# Nanobody design against a Treponema BrnT family toxin

The target was a BrnT family toxin from Treponema, and the sequence used may represent one domain of it.

Target sequence: MPKGELIIDGRFEWWSEKNEANIINHGYSFKEIEAVFDDPYFYEMYDRKHSDESQTRYFGLGCIADKFLALQVSFTEKERIHLITARDATPKEREKYYERLRKIYHKM

The site combined a strand and its preceding loop with a neighbouring helix rich in lysine and arginine. The binder was a nanobody (VHH).

Starting design: QVQLVESGGGLVQAGGSLRLSCAASGYTPGINTFGWFRQAPGKEREGVAAMFTRLGYTLYADSVKGRFTISRDKGKNTVYLQMDSLKPEDTATYYCAAEVTLPGGDWEWQWGQGTQVTVSS

The two are predicted to dock like this:
């Protein structure tokens, strides 16, 4: 049974009930956080626990630069990016994001 | 583990060009960055160019900006380094590298065996 309607917005998609739950639980609609995927330093982590041979699931860390908004998103991707959750990055996740960037720039 | 195989190195006159290729194979989920690095005898390995995989953003060492171009086959795991206006100081072993994610949000770089580029005067 689908969890509401499948919403398609360009390269993104999500179930409407998941979006409503995300607003309640985390304070973000999926529409308003789409820009996190335009972060050139977007960092994706394979979610081994929730991936199987039919679907690869990721956690991503990124920023919406002009809002100073650091987010952790959960998604899968085939034809479109299927959003599952989006929430504020924790302090540890923010530290990892910036540590990675510092190390890349240091080696250049 | 990803396996990276470089090709395209060789001997070239100063002012000339070379195109390096890097074929990536094996299981590759979570590659966030491809890079080219180089190491001259007696020197430390240094970054030359990098490409972030989702949007294709690129970074270059100051010493190669405007002369080298990193690119990638769309849909495939082949990365290139176009090297133009080569100078003797570009002589080095060139390595392809991929930044892969590890559990817990850590990362590691995985490396090819290298290909020699020699630029003569």
């Amino acid at each position: 049974m689908p969890k509401g309607e499948l919403i398609i917005d360009g390269r993104f998609e999500w179930w409407s009930e998941k979006n409503e739950a995300n607003i309640i639980n985390h304070g973000y609609s999926f529409k308003e956080i789409e820009a996190v995927f335009d972060d050139p330093y977007f960092y994706e982590m394979y979610d081994r626990k929730h991936s199987d041979e039919s679907q690869t699931r990721y956690f991503g860390l990124g920023c919406i630069a002009d809002k100073f908004l650091a987010l952790q998103v959960s998604f899968t991707e085939k034809e479109r990016i299927h959003l599952i959750t989006a929430r504020d990055a924790t302090p540890k996740e923010r530290e990892k994001y910036y540590e990675r960037l510092r190390k890349i720039y240091h080696k250049m | 583990q990803v396996q990276l195989v470089e090709s395209g190195g060789g001997l070239v006159q100063a002012g000339g060009s070379l195109r390096l290729s890097c074929a990536a194979s094996g299981y590759t989920p979570g590659i966030n960055t491809f890079g080219w690095f180089r190491q001259a005898p007696g020197k430390e390995r240094e970054g030359v160019a990098a490409m972030f995989t989702r949007l294709g953003y690129t970074l270059y060492a100051d010493s190669v900006k405007g002369r080298f171009t990193i690119s990638r086959d769309k849909g495939k795991n082949t990365v290139y380094l176009q090297m133009d206006s080569l100078k003797p100081e570009d002589t080095a072993t060139y390595y392809c590298a991929a930044e892969v994610t590890l559990p817990g949000g850590d990362w590691e770089w995985q490396w090819g065996q290298g290909t020699q580029v020699t630029v003569s005067s």

Residues are numbered sequentially along each chain, not by an antibody scheme. At the start, the binder's CDR1 met target Tyr43 and Glu44, its CDR2 covered the target loop around Pro40 and Tyr41, and its CDR3 formed salt bridges with target Lys96 and Arg100.

All structures and binding outcomes here were predicted by computer, and none was measured. Each mutant was built on and compared with the incumbent, the best design up to that point.

## 1. p.Gly30Ser, p.Leu59Arg and p.Gly105Ile

These three binder swaps were predicted to be advantageous. In CDR3, Gly105 had offered only a backbone hydrogen bond to target Tyr43, whereas isoleucine packed against target Tyr43, Glu93 and Lys96. Ser30 in CDR1 gained a hydrogen bond to the backbone of target Tyr46, and Arg59 in CDR2 gained one to target Tyr41. Any of these could have helped, and all were carried forward.

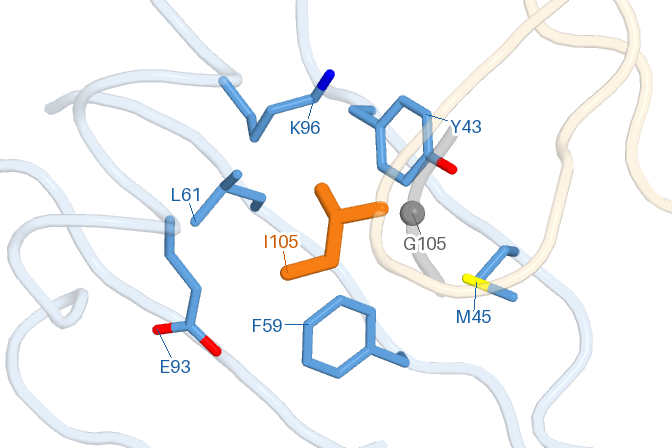
The p.Gly105Ile swap, with the old residue in gray, the new in orange and target residues, including Tyr43, Glu93 and Lys96, in blue. Each close-up shows one of several predicted models, with close polar atoms joined by dashes; the text counts only contacts that most of the models share.

## 2. p.Asn32Gln, p.Arg59Leu and p.Ile105Gly

This mutant was predicted to be severely damaging and was dropped. Binder Asn32, in CDR1, had rested on target Tyr43 and hydrogen-bonded to the backbone of target Glu44. Lengthening it while undoing two earlier swaps left no reliable binding mode, so the new contacts could not be read.

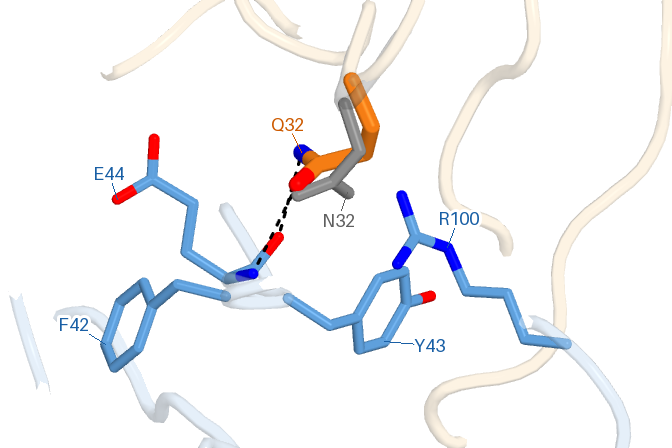
The p.Asn32Gln swap beside target Phe42, Tyr43, Glu44 and Arg100.

## 3. p.Phe52Met, p.Arg59Ser and p.Gly104Leu

The predicted effect was deleterious, and the incumbent stayed. In CDR2, Met52 kept target Tyr41 and Ile104 but lost Pro40, while the short Ser59 gave up target Tyr41 and Tyr105. Binder position 104 made no lasting contact either way, and binder Thr33 lost its hydrogen bond to target Arg100. Thinner CDR2 coverage may explain the decline.

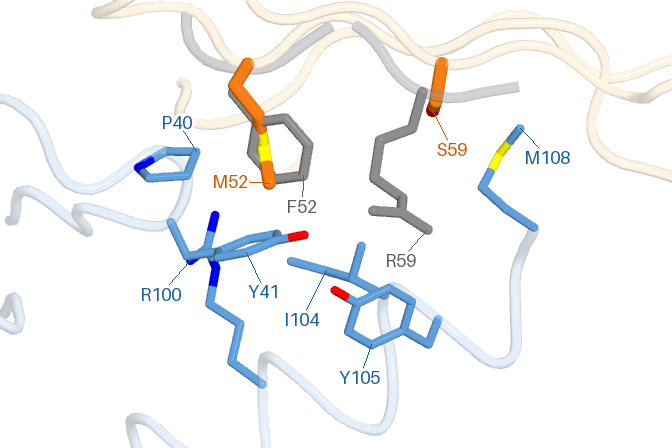
The p.Phe52Met and p.Arg59Ser swaps near target Pro40, Tyr41, Ile104 and Tyr105.

## 4. p.Ile105Trp and p.Trp107Phe

Together, these CDR3 swaps were predicted to be beneficial, and both entered the incumbent. Trp105 kept the isoleucine's partners, added target Glu44, Met45, Phe59, Gly60 and Leu61, and hydrogen-bonded to target Glu93 and, through its backbone, Tyr43. An indole's broad face and NH donor plausibly suited this partly nonpolar patch with an acidic edge. Binder Phe107 stayed on target Arg100 but exchanged target Lys96 and Glu99 for Lys103 and Ile104. Neither swap was tested alone.

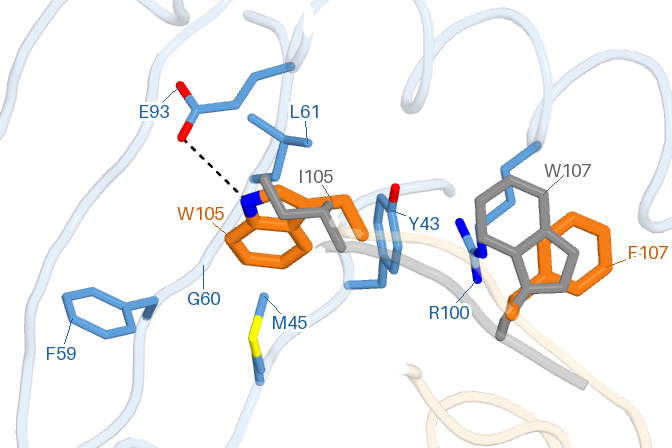
The p.Ile105Trp and p.Trp107Phe swaps among target Tyr43, Met45, Phe59, Leu61, Glu93 and Arg100.

## 5. p.Leu55Arg, p.Arg59Leu and p.Trp105Gly

This combination was predicted to be strongly deleterious and was discarded. Glycine removed the tryptophan's extensive packing, only grazing target Met45 and Lys96. Arg55 in CDR2 still met target Asp38 but brought positive charge near target Arg11, while binder Leu59 kept target Tyr105. The binder also shifted on the target. Lost packing and repulsion could both have contributed.

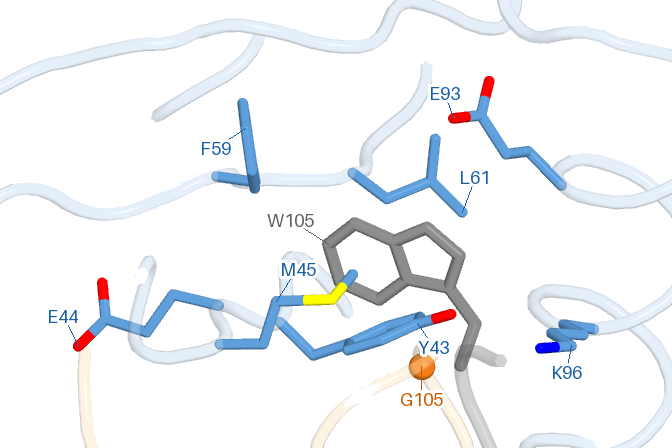
The p.Trp105Gly swap with target Tyr43, Met45, Phe59, Glu93 and Lys96.

## 6. p.Pro29Phe and p.Pro103Glu

Replacing both prolines was predicted to be damaging, so they were retained. Phe29 in CDR1 lost a faint contact with target Tyr46, and Glu103 in CDR3 merely brushed target Met45. Contacts were gained elsewhere, so the interface did not explain the result. The prolines may have helped shape their loops.

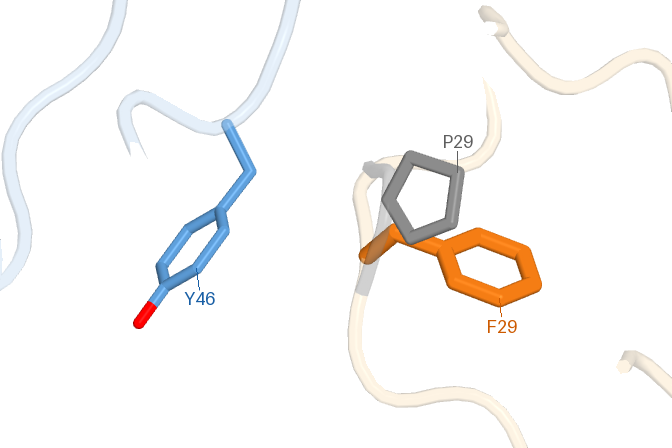
The p.Pro29Phe swap near target Tyr46.

## 7. p.Thr33Val and p.Arg54Asn

A deleterious effect was predicted, and neither swap was kept. Arg54 in CDR2 had formed salt bridges with target Glu44 and Glu77. Asparagine lost both, though it stayed against target Phe42 and hydrogen-bonded to the backbone of target Phe37. Binder position 33 made only marginal contact before and after. The lost charge was a possible cause, but was not isolated.

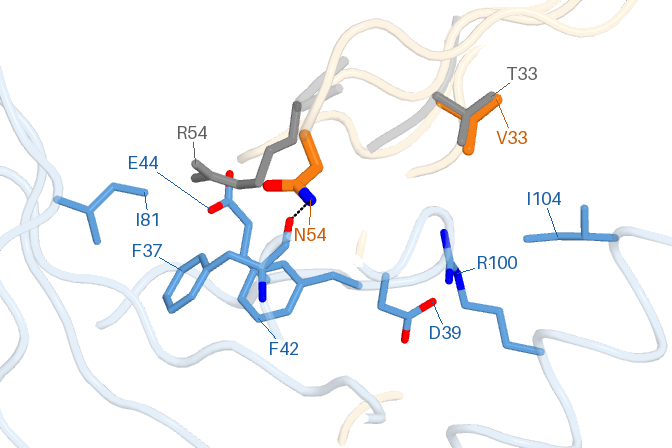
The p.Arg54Asn and p.Thr33Val swaps with target Phe37, Phe42, Glu44 and Arg100.

## 8. p.Thr28Val and p.Arg59His

This pair was predicted to be damaging, leaving the incumbent in place. Binder position 28 had no stable target partner in either form. Binder His59 lay against target Met108 instead of Tyr105, suggesting that leaving the tyrosine carried a cost.

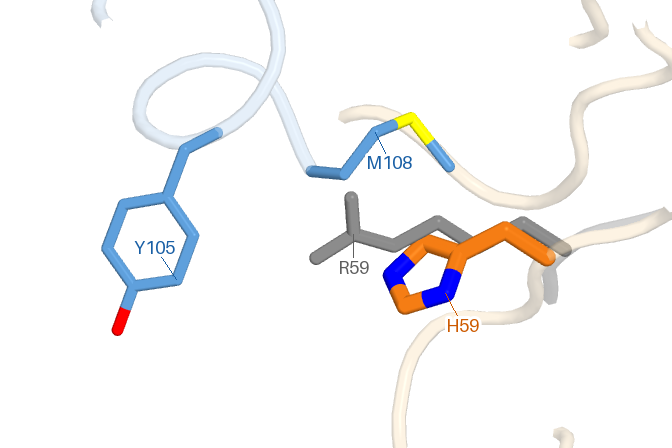
The p.Arg59His swap beside target Tyr105 and Met108.

## 9. p.Asn32Tyr and p.Phe107His

These swaps were predicted to be highly deleterious and were rejected. The mutant could not be placed on the target with confidence. Tyrosine may have been too bulky where binder Asn32 met the target backbone, and histidine may have suited target Arg100, Lys103 and Ile104 less well than phenylalanine.

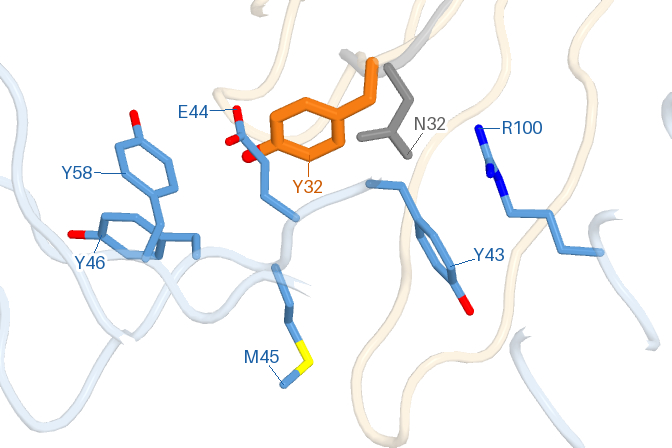
The p.Asn32Tyr swap near target Tyr43, Glu44, Met45 and Tyr46.

## 10. p.Ser30Gly and p.Phe107Leu

The incumbent held, as this mutant was predicted to be damaging. Binder Gly30 only skimmed target Glu44, where serine had packed. Binder Leu107 kept target Arg100 and reached Tyr43 but left Lys103 and Ile104. Either loss might have outweighed the contacts that binder Thr33 and Glu99 regained with target Arg100.

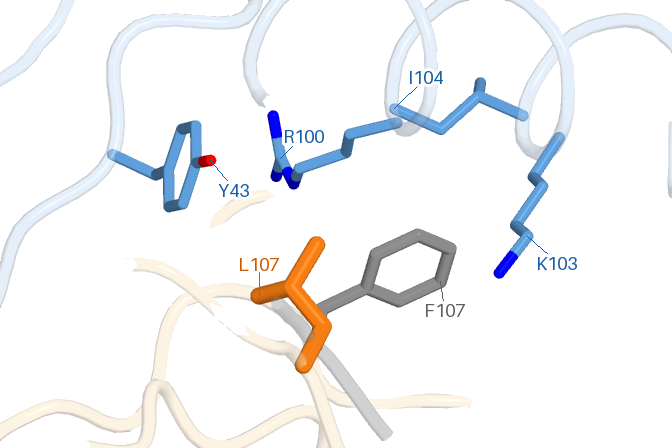
The p.Phe107Leu swap with target Tyr43, Arg100, Lys103 and Ile104.

## 11. p.Arg54Lys and p.Tyr57Gln

These CDR2 swaps were predicted to be severely deleterious and were set aside. Lys54 preserved both salt bridges, though its packing moved from target Phe37 to Glu44. Gln57 lay on target Pro40, as tyrosine had. An aromatic ring often stacks well on proline, but the modest contact changes did not explain so large a decline.

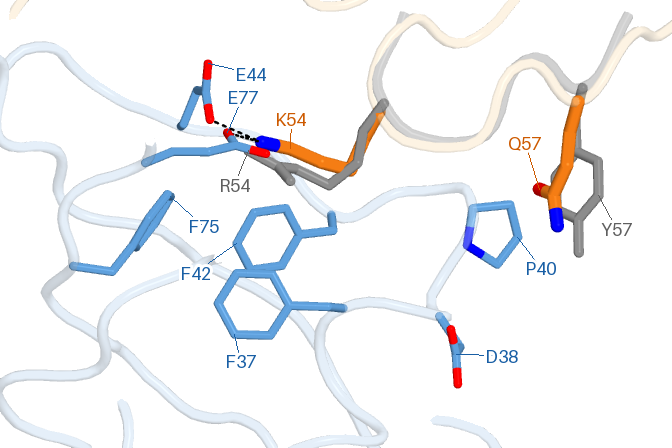
The p.Arg54Lys and p.Tyr57Gln swaps near target Phe37, Pro40, Phe42, Glu44 and Glu77.

## 12. p.Asn32Gln

On its own, this swap was predicted to be strongly damaging, and binder Asn32 stayed. Glutamine retained the packing on target Tyr43 and the hydrogen bond to the backbone of target Glu44, so lost contacts offered no explanation. The extra methylene may have strained a closely fitted arrangement, which would agree with mutants 2 and 9.

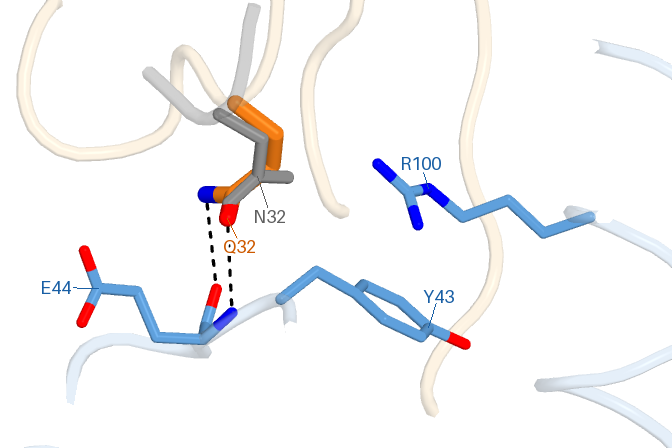
The p.Asn32Gln swap beside target Tyr43, Glu44 and Arg100.

## 13. p.Phe52Leu and p.Tyr57His

The predicted effect of this CDR2 pair was deleterious, and it was not adopted. Leu52 still met target Tyr41, and His57 still met target Pro40. With partners unchanged, the cause was unclear, although the smaller side chains may have buried less surface.

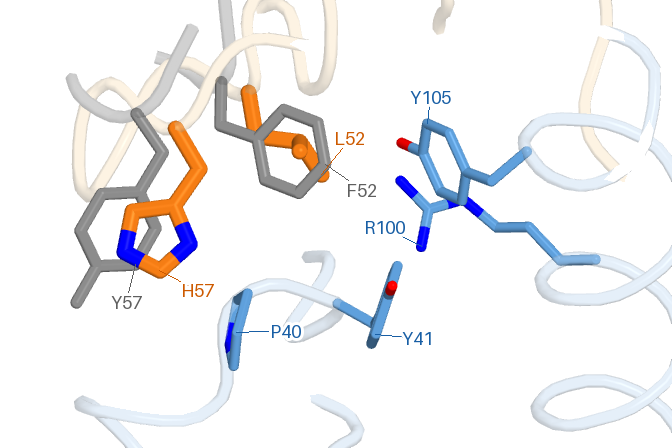
The p.Phe52Leu and p.Tyr57His swaps with target Pro40, Tyr41, Arg100 and Tyr105.

## 14. p.Arg59Ile

This single swap was predicted to be advantageous and joined the incumbent. Arginine had packed only against target Tyr105, whereas isoleucine engaged both Tyr105 and Met108. A branched hydrocarbon that reached both probably suited this nonpolar end of the helix. Elsewhere, binder Tyr57 reached target Tyr41 and binder Thr33 and Glu99 regained contacts with target Arg100, although binder Trp105 lost its backbone hydrogen bond.

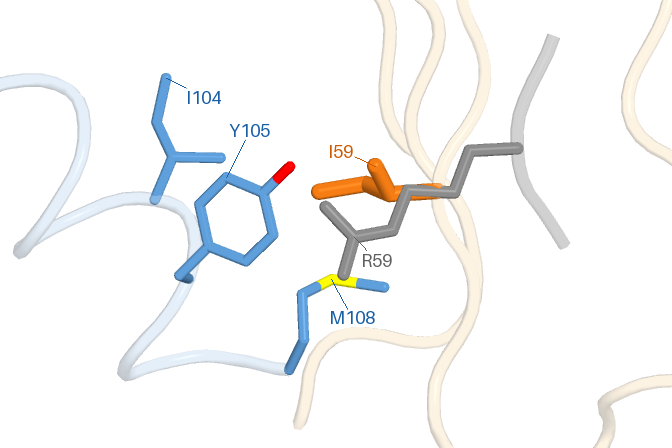
The p.Arg59Ile swap beside target Ile104, Tyr105 and Met108.

## 15. p.Arg54Asn, p.Leu102Ile and p.Phe107Leu

This trio was predicted to be neutral and did not displace the incumbent. Binder Asn54 traded the salt bridges for hydrogen bonds to the backbone of target Phe37 and Asp39. In CDR3, position 102 remained at the fringe of target Met45, and Leu107 exchanged target Lys103 for Tyr43. New contacts, including binder Trp109 on target Lys107, may have offset the losses.

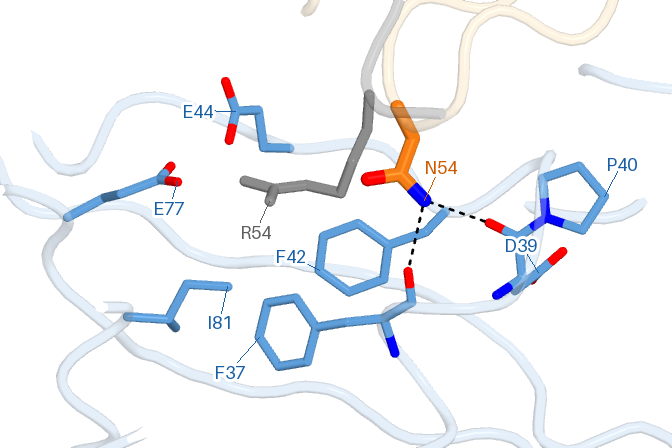
The p.Arg54Asn swap with target Phe37, Asp39, Phe42, Glu44 and Glu77.

## 16. p.Phe52Leu

Alone, this swap was predicted to be damaging and was not kept. Binder Phe52 had spanned target Tyr41, Arg100, Leu101 and Ile104, but leucine reached only Tyr41. Binder Tyr57 and Ile59 also lost packing, suggesting that the ring linked the target's loop and helix while supporting its own neighbours.

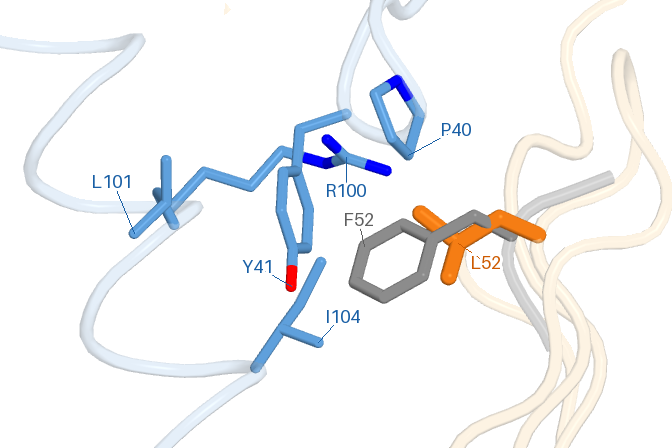
The p.Phe52Leu swap among target Pro40, Tyr41, Arg100, Leu101 and Ile104.

## The final design and what the predictions favored

Mutant 14 was the best overall, with predicted binding far better than that of the starting design. Its net swaps were p.Gly30Ser, p.Leu59Ile, p.Gly105Trp and p.Trp107Phe, and its interface was modelled with confidence.

Final design: QVQLVESGGGLVQAGGSLRLSCAASGYTPSINTFGWFRQAPGKEREGVAAMFTRLGYTIYADSVKGRFTISRDKGKNTVYLQMDSLKPEDTATYYCAAEVTLPGWDFEWQWGQGTQVTVSS

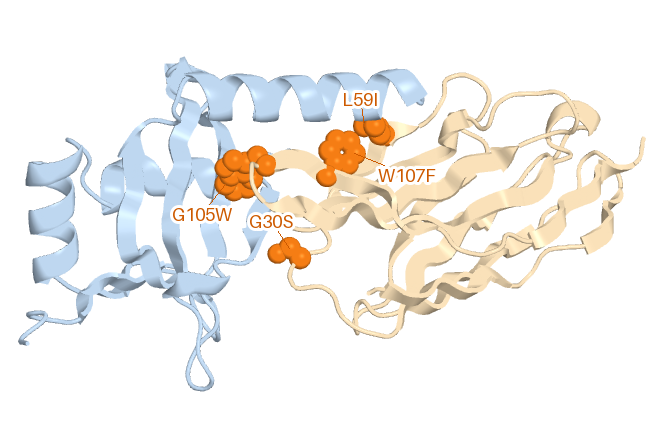
The final complex, with the target in pale blue, the binder in pale orange and side chains that differ from the start as orange spheres.

The predictions favored a binder with a short amide at Asn32 against the target strand, an aromatic ring at Phe52 between loop and helix, and a branched nonpolar Ile59 against target Tyr105 and Met108. Single swaps supported all three. Combined swaps pointed to a large indole at binder position 105, phenylalanine at 107 and tyrosine at 57. Binder Glu99 and Asp106, never varied, paired with the basic helix, while binder Arg54 met the target's acidic pair but was replaceable in one combination.

The predictions argued most clearly against enlarging binder Asn32 or replacing Phe52 with leucine. Less directly, they disfavored glycine at binder position 105, positive charge at 55, combining Lys54 with Gln57, and removing the prolines at 29 and 103.